# A minibinder against the Serratia YafQ family toxin

## The starting interface

The target was a YafQ family toxin from a type II toxin-antitoxin system of Serratia.

Target sequence: MDYTSRFDKDWARYDKTGRHDMSLIQTVSALLVARQMIPAEYLDHPLTGEWSDNREMHLGGDFLLVYKIYEEKDLIMLVALGTHAELFK

Starting design, 63 residues: SYERRMARNRRVARRILRYLRSPGFSVSSFPSEELLRLYARGFADTDDEEAISTIVELVRELQ

Here is the predicted structure of the unmutated complex.
Amino acid sequence: MDYTSRFDKDWARYDKTGRHDMSLIQTVSALLVARQMIPAEYLDHPLTGEWSDNREMHLGGDFLLVYKIYEEKDLIMLVALGTHAELFK
Amino acid sequence: SYERRMARNRRVARRILRYLRSPGFSVSSFPSEELLRLYARGFADTDDEEAISTIVELVRELQ
Repeated sequence: MDYTSRFDKDWARYDKTGRHDMSLIQTVSALLVARQMIPAEYLDHPLTGEWSDNREMHLGGDFLLVYKIYEEKDLIMLVALGTHAELFK
Repeated sequence: SYERRMARNRRVARRILRYLRSPGFSVSSFPSEELLRLYARGFADTDDEEAISTIVELVRELQ
């Protein structure tokens, strides 16, 4: 499990607003690392286009987690966090 | 051996703690037992409940 500098910056920005449950990221990260089913409510799905090989989850409202699985390295990378407008302009 | 397994379990527990203390993951609440067991299962890549429980105990001791 690892994360990008973009994710780190996104996380800090949203943590400061106090409007989101940042502990959800711990929850979904644990599920990913243990290869458990992601609850359907998170709408976990693959992305396409320039984001191919990435997936996204909905953490509530317009609050999205983008991540990538490197199966050959057994590594999960947290890539970005934000709204649709911020991530997919 | 016991010594080799415990050394591995401590190494896994330290990796989990390093991850949980990362700037991008510095949260106000420490993970629940259920979440720590998932982290242990994933980081150790094991279904061995004894190893999982030991790793969780080590994470709590080392935090």

On the binder's helix 1, Tyr19 rested against target Met1 and hydrogen-bonded to target Ser29. The following loop, carrying Ser22, Gly24 and Phe25, lay across target Tyr3, Asp8, Trp11, Ile25 and Gln26. Helix 2 laid Leu35, Leu38, Tyr39 and Phe43 along the largely helical target stretch from Gln26 to Gln36.

All structures and outcomes here were computed, not measured, with each change judged by how a predictive model rated the interface.

## The loop and the flanking helices

The first mutant combined G24V in the loop with V59A in helix 3. Gly24 had made backbone hydrogen bonds to target Asp8 and Trp11, while Val59 had no steady contact. The pair was predicted to strengthen binding and became the current lead. Val24 packed against target Tyr3, Phe7 and Trp11, plausibly covering an aromatic patch that glycine left exposed, although this mutant did not separate the two substitutions.

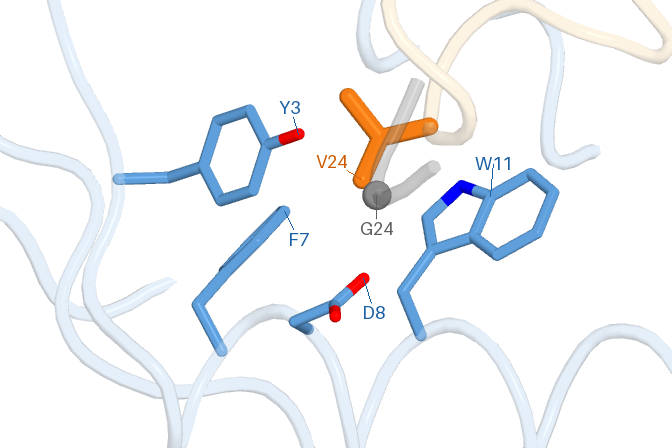
G24V beside target Tyr3, Phe7, Asp8 and Trp11, with the old side chain gray, the new one orange and target residues blue. Each close-up shows one of several predicted models, with close polar atoms joined by dashes; a bond that most other predictions lack is treated as absent in the text.

N9R and F43Y came next. Asn9, in helix 1, had no lasting contact, and Phe43 touched target Val33. The calculation disfavored the pair, and it was dropped. Tyr43 still met Val33, but binder Tyr39 lost a hydrogen bond to the backbone of target Ala30. Either substitution could have been responsible.

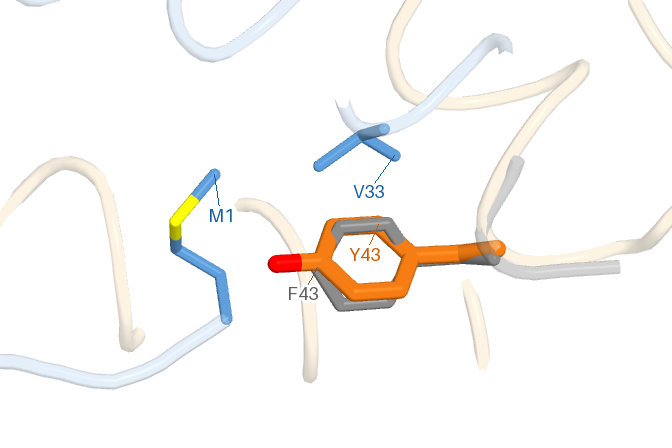
F43Y with target Met1 and Val33.

V24G and L38R replaced the valine on the aromatic patch and a leucine lying against target Ala30, Ala34 and Gln36. The modelled interface deteriorated sharply, and the lead was kept. The binder could not be placed reliably. Losing the valine and putting a long, charged side chain against small nonpolar ones may both have hurt.

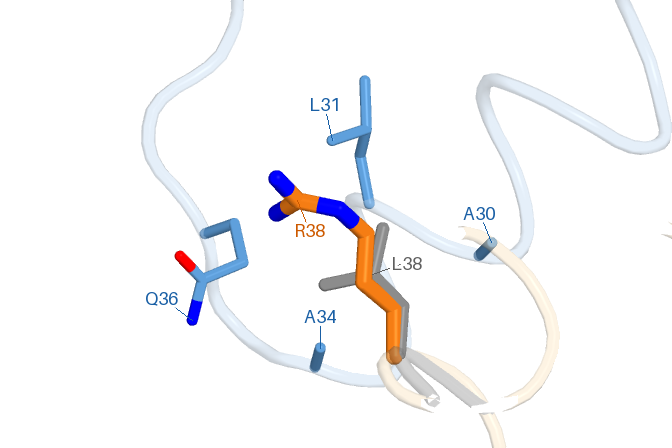
L38R laid onto the earlier design's pose, with target Ala30, Leu31, Ala34 and Gln36.

Y19L was then paired with F43Y. Tyr19 had contacted target Met1 and Ser29, and Phe43 target Val33. This mutant was expected to enhance affinity greatly and became the current lead. Leu19 only grazed Met1, while Tyr43 kept Val33 and hydrogen-bonded to the Met1 backbone. That bond had not appeared when Tyr43 accompanied Tyr19, so the smaller leucine may have made room for it.

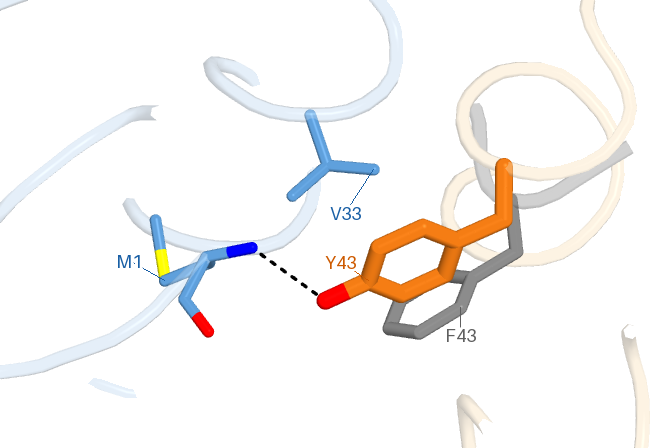
F43Y, made alongside Y19L, with target Met1 and Val33.

F25L and L38F exchanged an aromatic and an aliphatic side chain. Phe25 had touched target Tyr3, Ile25, Gln26 and Ser29, and Leu38 target Ala30, Ala34 and Gln36. Predicted binding was much weaker, so neither was kept. No dependable pose emerged, but leucine may have underfilled one site while phenylalanine crowded the other.

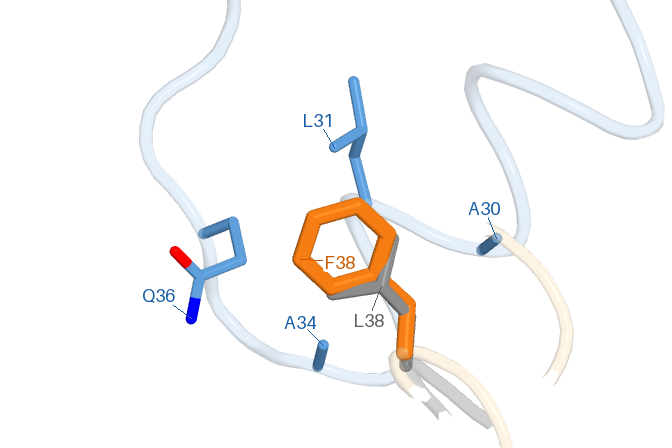
L38F with target Ala30, Leu31, Ala34 and Gln36.

## The aromatic patch and its surroundings

V24F came with L35N. In the current lead, Val24 touched target Tyr3, Phe7, Asp8 and Trp11, and Leu35 target Gln26, Thr27 and Ala30. The calculation strongly disfavored this mutant. Phe24 reached target Leu78 and Asn35 hydrogen-bonded to target Thr27, but binder Ser22 and Phe25 stopped packing against target Tyr3. The larger ring may have displaced the loop, and asparagine offered less nonpolar surface.

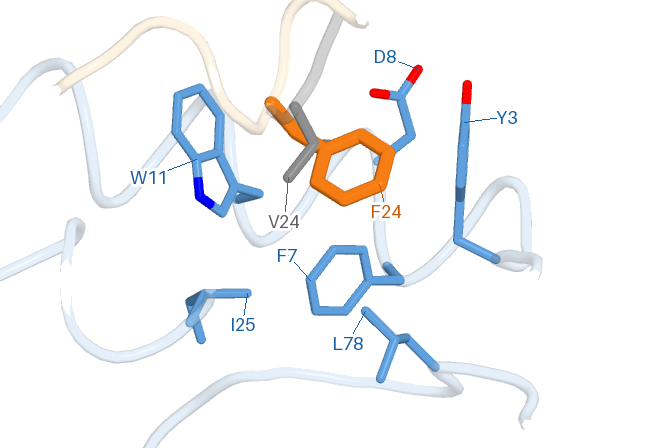
V24F among target Tyr3, Phe7, Asp8, Trp11 and Leu78.

V24K and P31T altered the same valine and a loop proline that rested on target Gln26. Together they were expected to reduce affinity substantially. Lys24 kept the aromatic contacts and formed a salt bridge with target Asp8, but Thr31 had no steady partner, and binder Phe25 left target Ile25 and Gln26. The charge pair apparently did not make up for these losses.

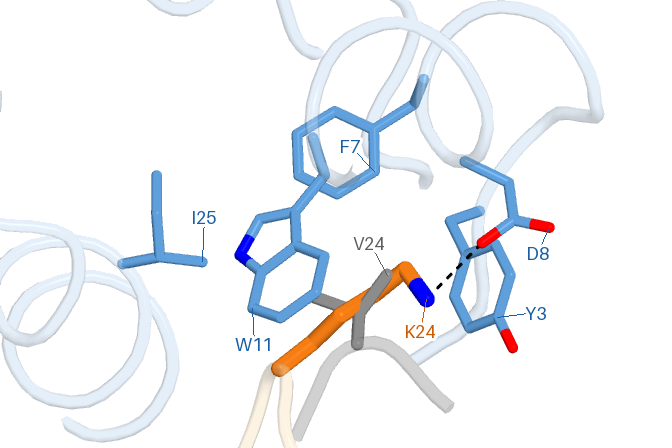
V24K near target Tyr3, Phe7, Asp8 and Trp11.

F25G removed the ring spanning target Tyr3, Ile25, Gln26 and Ser29, while G42L replaced a helix 2 glycine that brushed target Val33 and Ala34. The modelled interface worsened severely. With no trustworthy placement, a cavity at binder position 25 and crowding at position 42 both remained possible explanations.

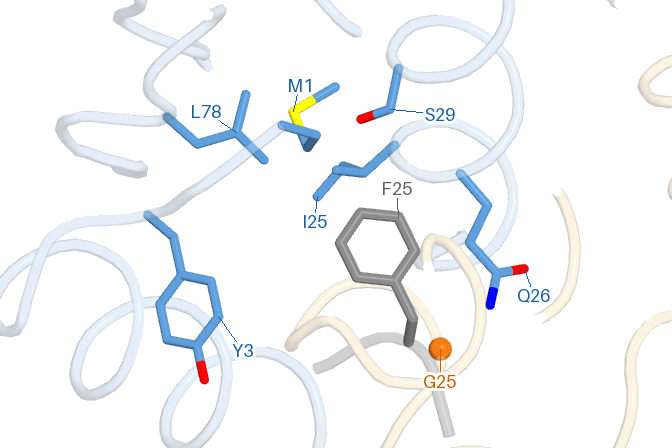
F25G with target Met1, Tyr3, Ile25, Gln26, Ser29 and Leu78.

V24G alone took the valine off target Tyr3, Phe7, Asp8 and Trp11 in the unchanged lead. It was predicted to weaken binding greatly. Gly24 made only a backbone hydrogen bond to Trp11. This isolated the valine's contribution and suggested that G24V had driven the earlier gain, probably through hydrophobic packing and a less flexible loop.

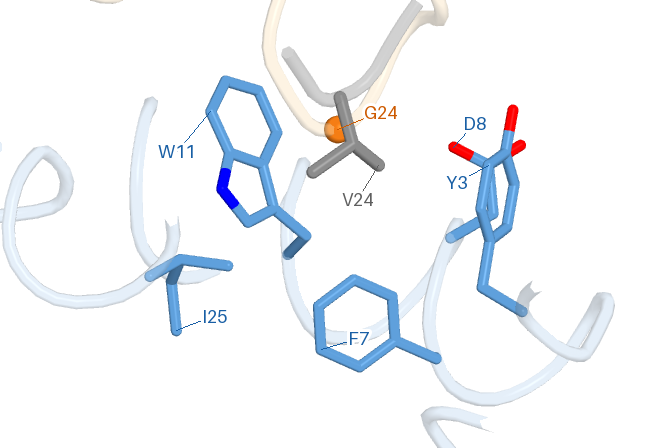
V24G beside target Tyr3, Phe7, Asp8 and Trp11.

V24W put a bulky indole where the valine met that same patch. Expected affinity fell steeply. Trp24 touched target Tyr3 and Trp11 but not Phe7, and binder Ser22 and Phe25 lost their packing against Tyr3, as they had with Phe24. The site seemed to suit a compact nonpolar side chain, and Val24 stayed.

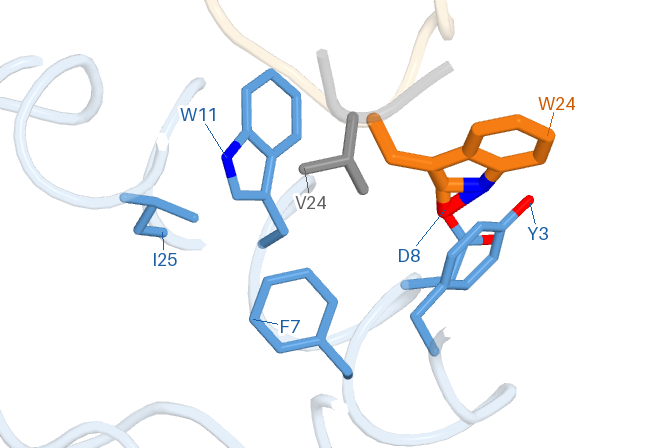
V24W facing target Tyr3, Phe7, Asp8 and Trp11.

## Along the target helix

L38I changed only the branching of the side chain that lay on target Ala30, Ala34 and Gln36. It was heavily disfavored by the calculation. No reliable complex was obtained, so contacts could not explain the result. Isoleucine branches closer to the backbone and may have fitted poorly between the two helices.

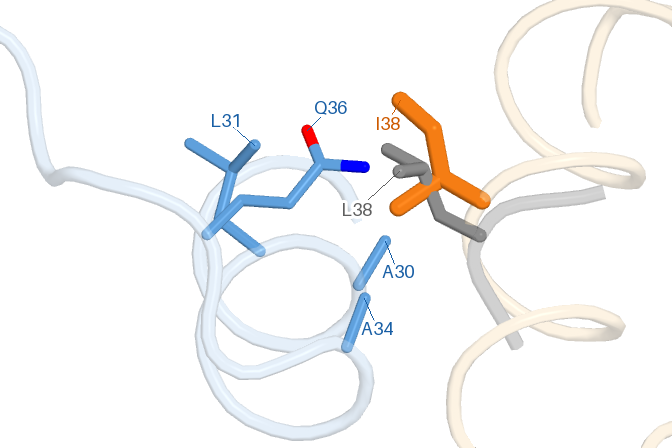
L38I against target Ala30, Leu31, Ala34 and Gln36.

F25W and V27E changed two loop residues. Phe25 had bridged target Tyr3 and the helix at Ile25, Gln26 and Ser29, while Val27 leaned on target Trp11. Binding was predicted to be far weaker. Trp25 touched target Tyr3, Gln26 and Leu78, Glu27 found no steady contact, and binder Val24 lost its backbone hydrogen bond to Tyr3. The indole may have shifted the loop, though the added charge could also have contributed.

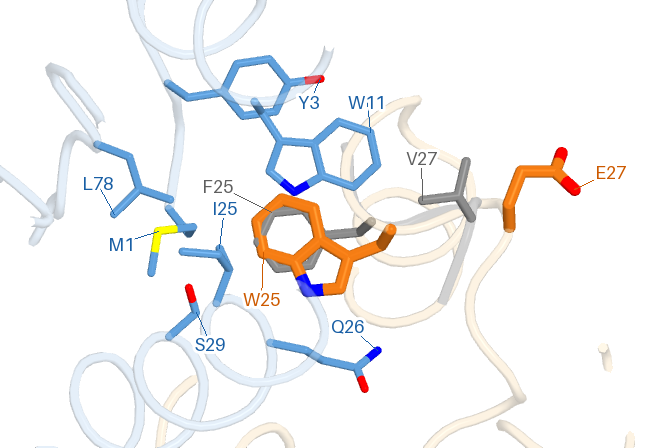
F25W and V27E with target Tyr3, Trp11, Ile25, Gln26, Ser29 and Leu78.

F25V shortened that same bridging side chain. The modelled interface deteriorated markedly, and the lead kept Phe25. Val25 reached only target Gln26, suggesting that hydrophobicity was not enough without the length to span the site.

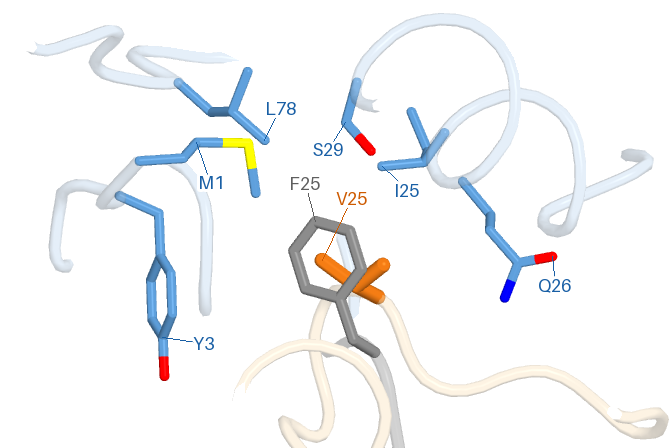
F25V near target Tyr3, Ile25, Gln26 and Ser29.

## The target's N-terminus and the loop edges

L19K replaced the leucine that lightly touched target Met1. A large loss of affinity was predicted. Lys19 hydrogen-bonded to the Met1 backbone, but binder Ser22 lost its packing against target Tyr3, and binder Val24 its backbone bond to that residue. A charge may have been costly in these largely nonpolar surroundings.

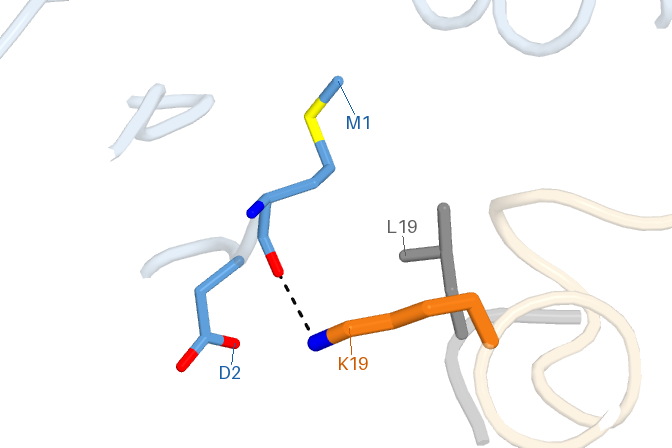
L19K beside target Met1 and Asp2.

S22E replaced a serine that both hydrogen-bonded to and packed against target Tyr3. The calculation disfavored it, leaving the lead unchanged. Glu22 kept a hydrogen bond but lost the packing, perhaps because the longer, charged side chain could not sit as close to the ring.

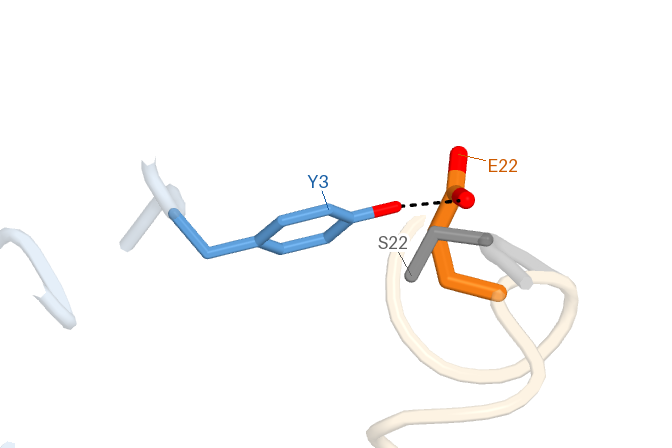
S22E next to target Tyr3.

V27G removed the loop side chain that rested on target Trp11. The modelled interface improved, and this mutant became the current lead. Gly27 only skimmed target Gln26, but binder Pro23 now met Trp11, and binder Phe25 gained target Met1 and Leu78 while losing Ile25. Glycine may have let the loop settle more comfortably. Similar contacts had appeared in disfavored mutants, however, so they did not fully explain the gain.

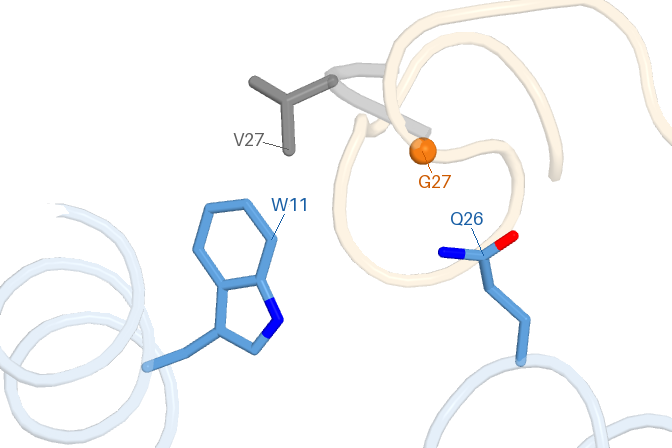
V27G with target Trp11 and Gln26.

## The whole interface

The best design carried Y19L, G24V, V27G, F43Y and V59A. It was predicted to bind far more strongly than the starting design, with a confidently modelled interface.

Final sequence: SYERRMARNRRVARRILRLLRSPVFSGSSFPSEELLRLYARGYADTDDEEAISTIVELARELQ

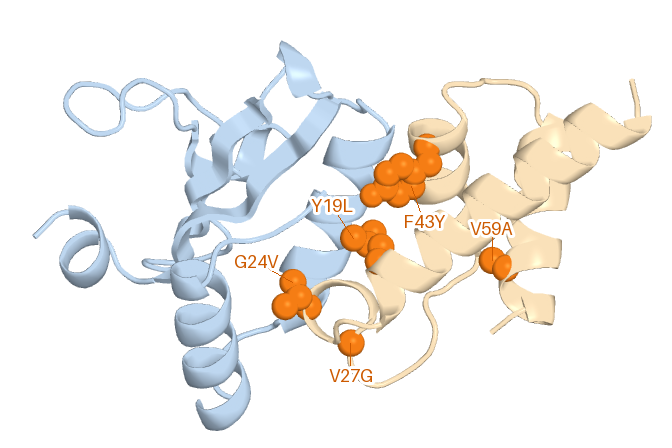
The final complex, with the target pale blue, the binder pale orange and side chains that differ from the start as orange spheres.

The predictions favored a binder loop with compact, nonpolar Val24 on target Tyr3, Phe7 and Trp11, and Phe25 reaching across target Met1, Tyr3, Ser29 and Leu78. Small, polar Ser22 and flexible Gly27 were preferred on either side. On helix 2, they favored Leu38 against target Ala30 and Ala34, where even isoleucine fared badly. Binder Leu19 and Tyr43 were favored as a pair, with the tyrosine hydrogen-bonding to the backbone of target Met1.

The calculations argued against glycine or large rings at binder position 24, a short side chain at 25, lysine at 19 and glutamate at 22. New hydrogen bonds or salt bridges did not rescue predicted binding in mutants that lost the loop's close packing.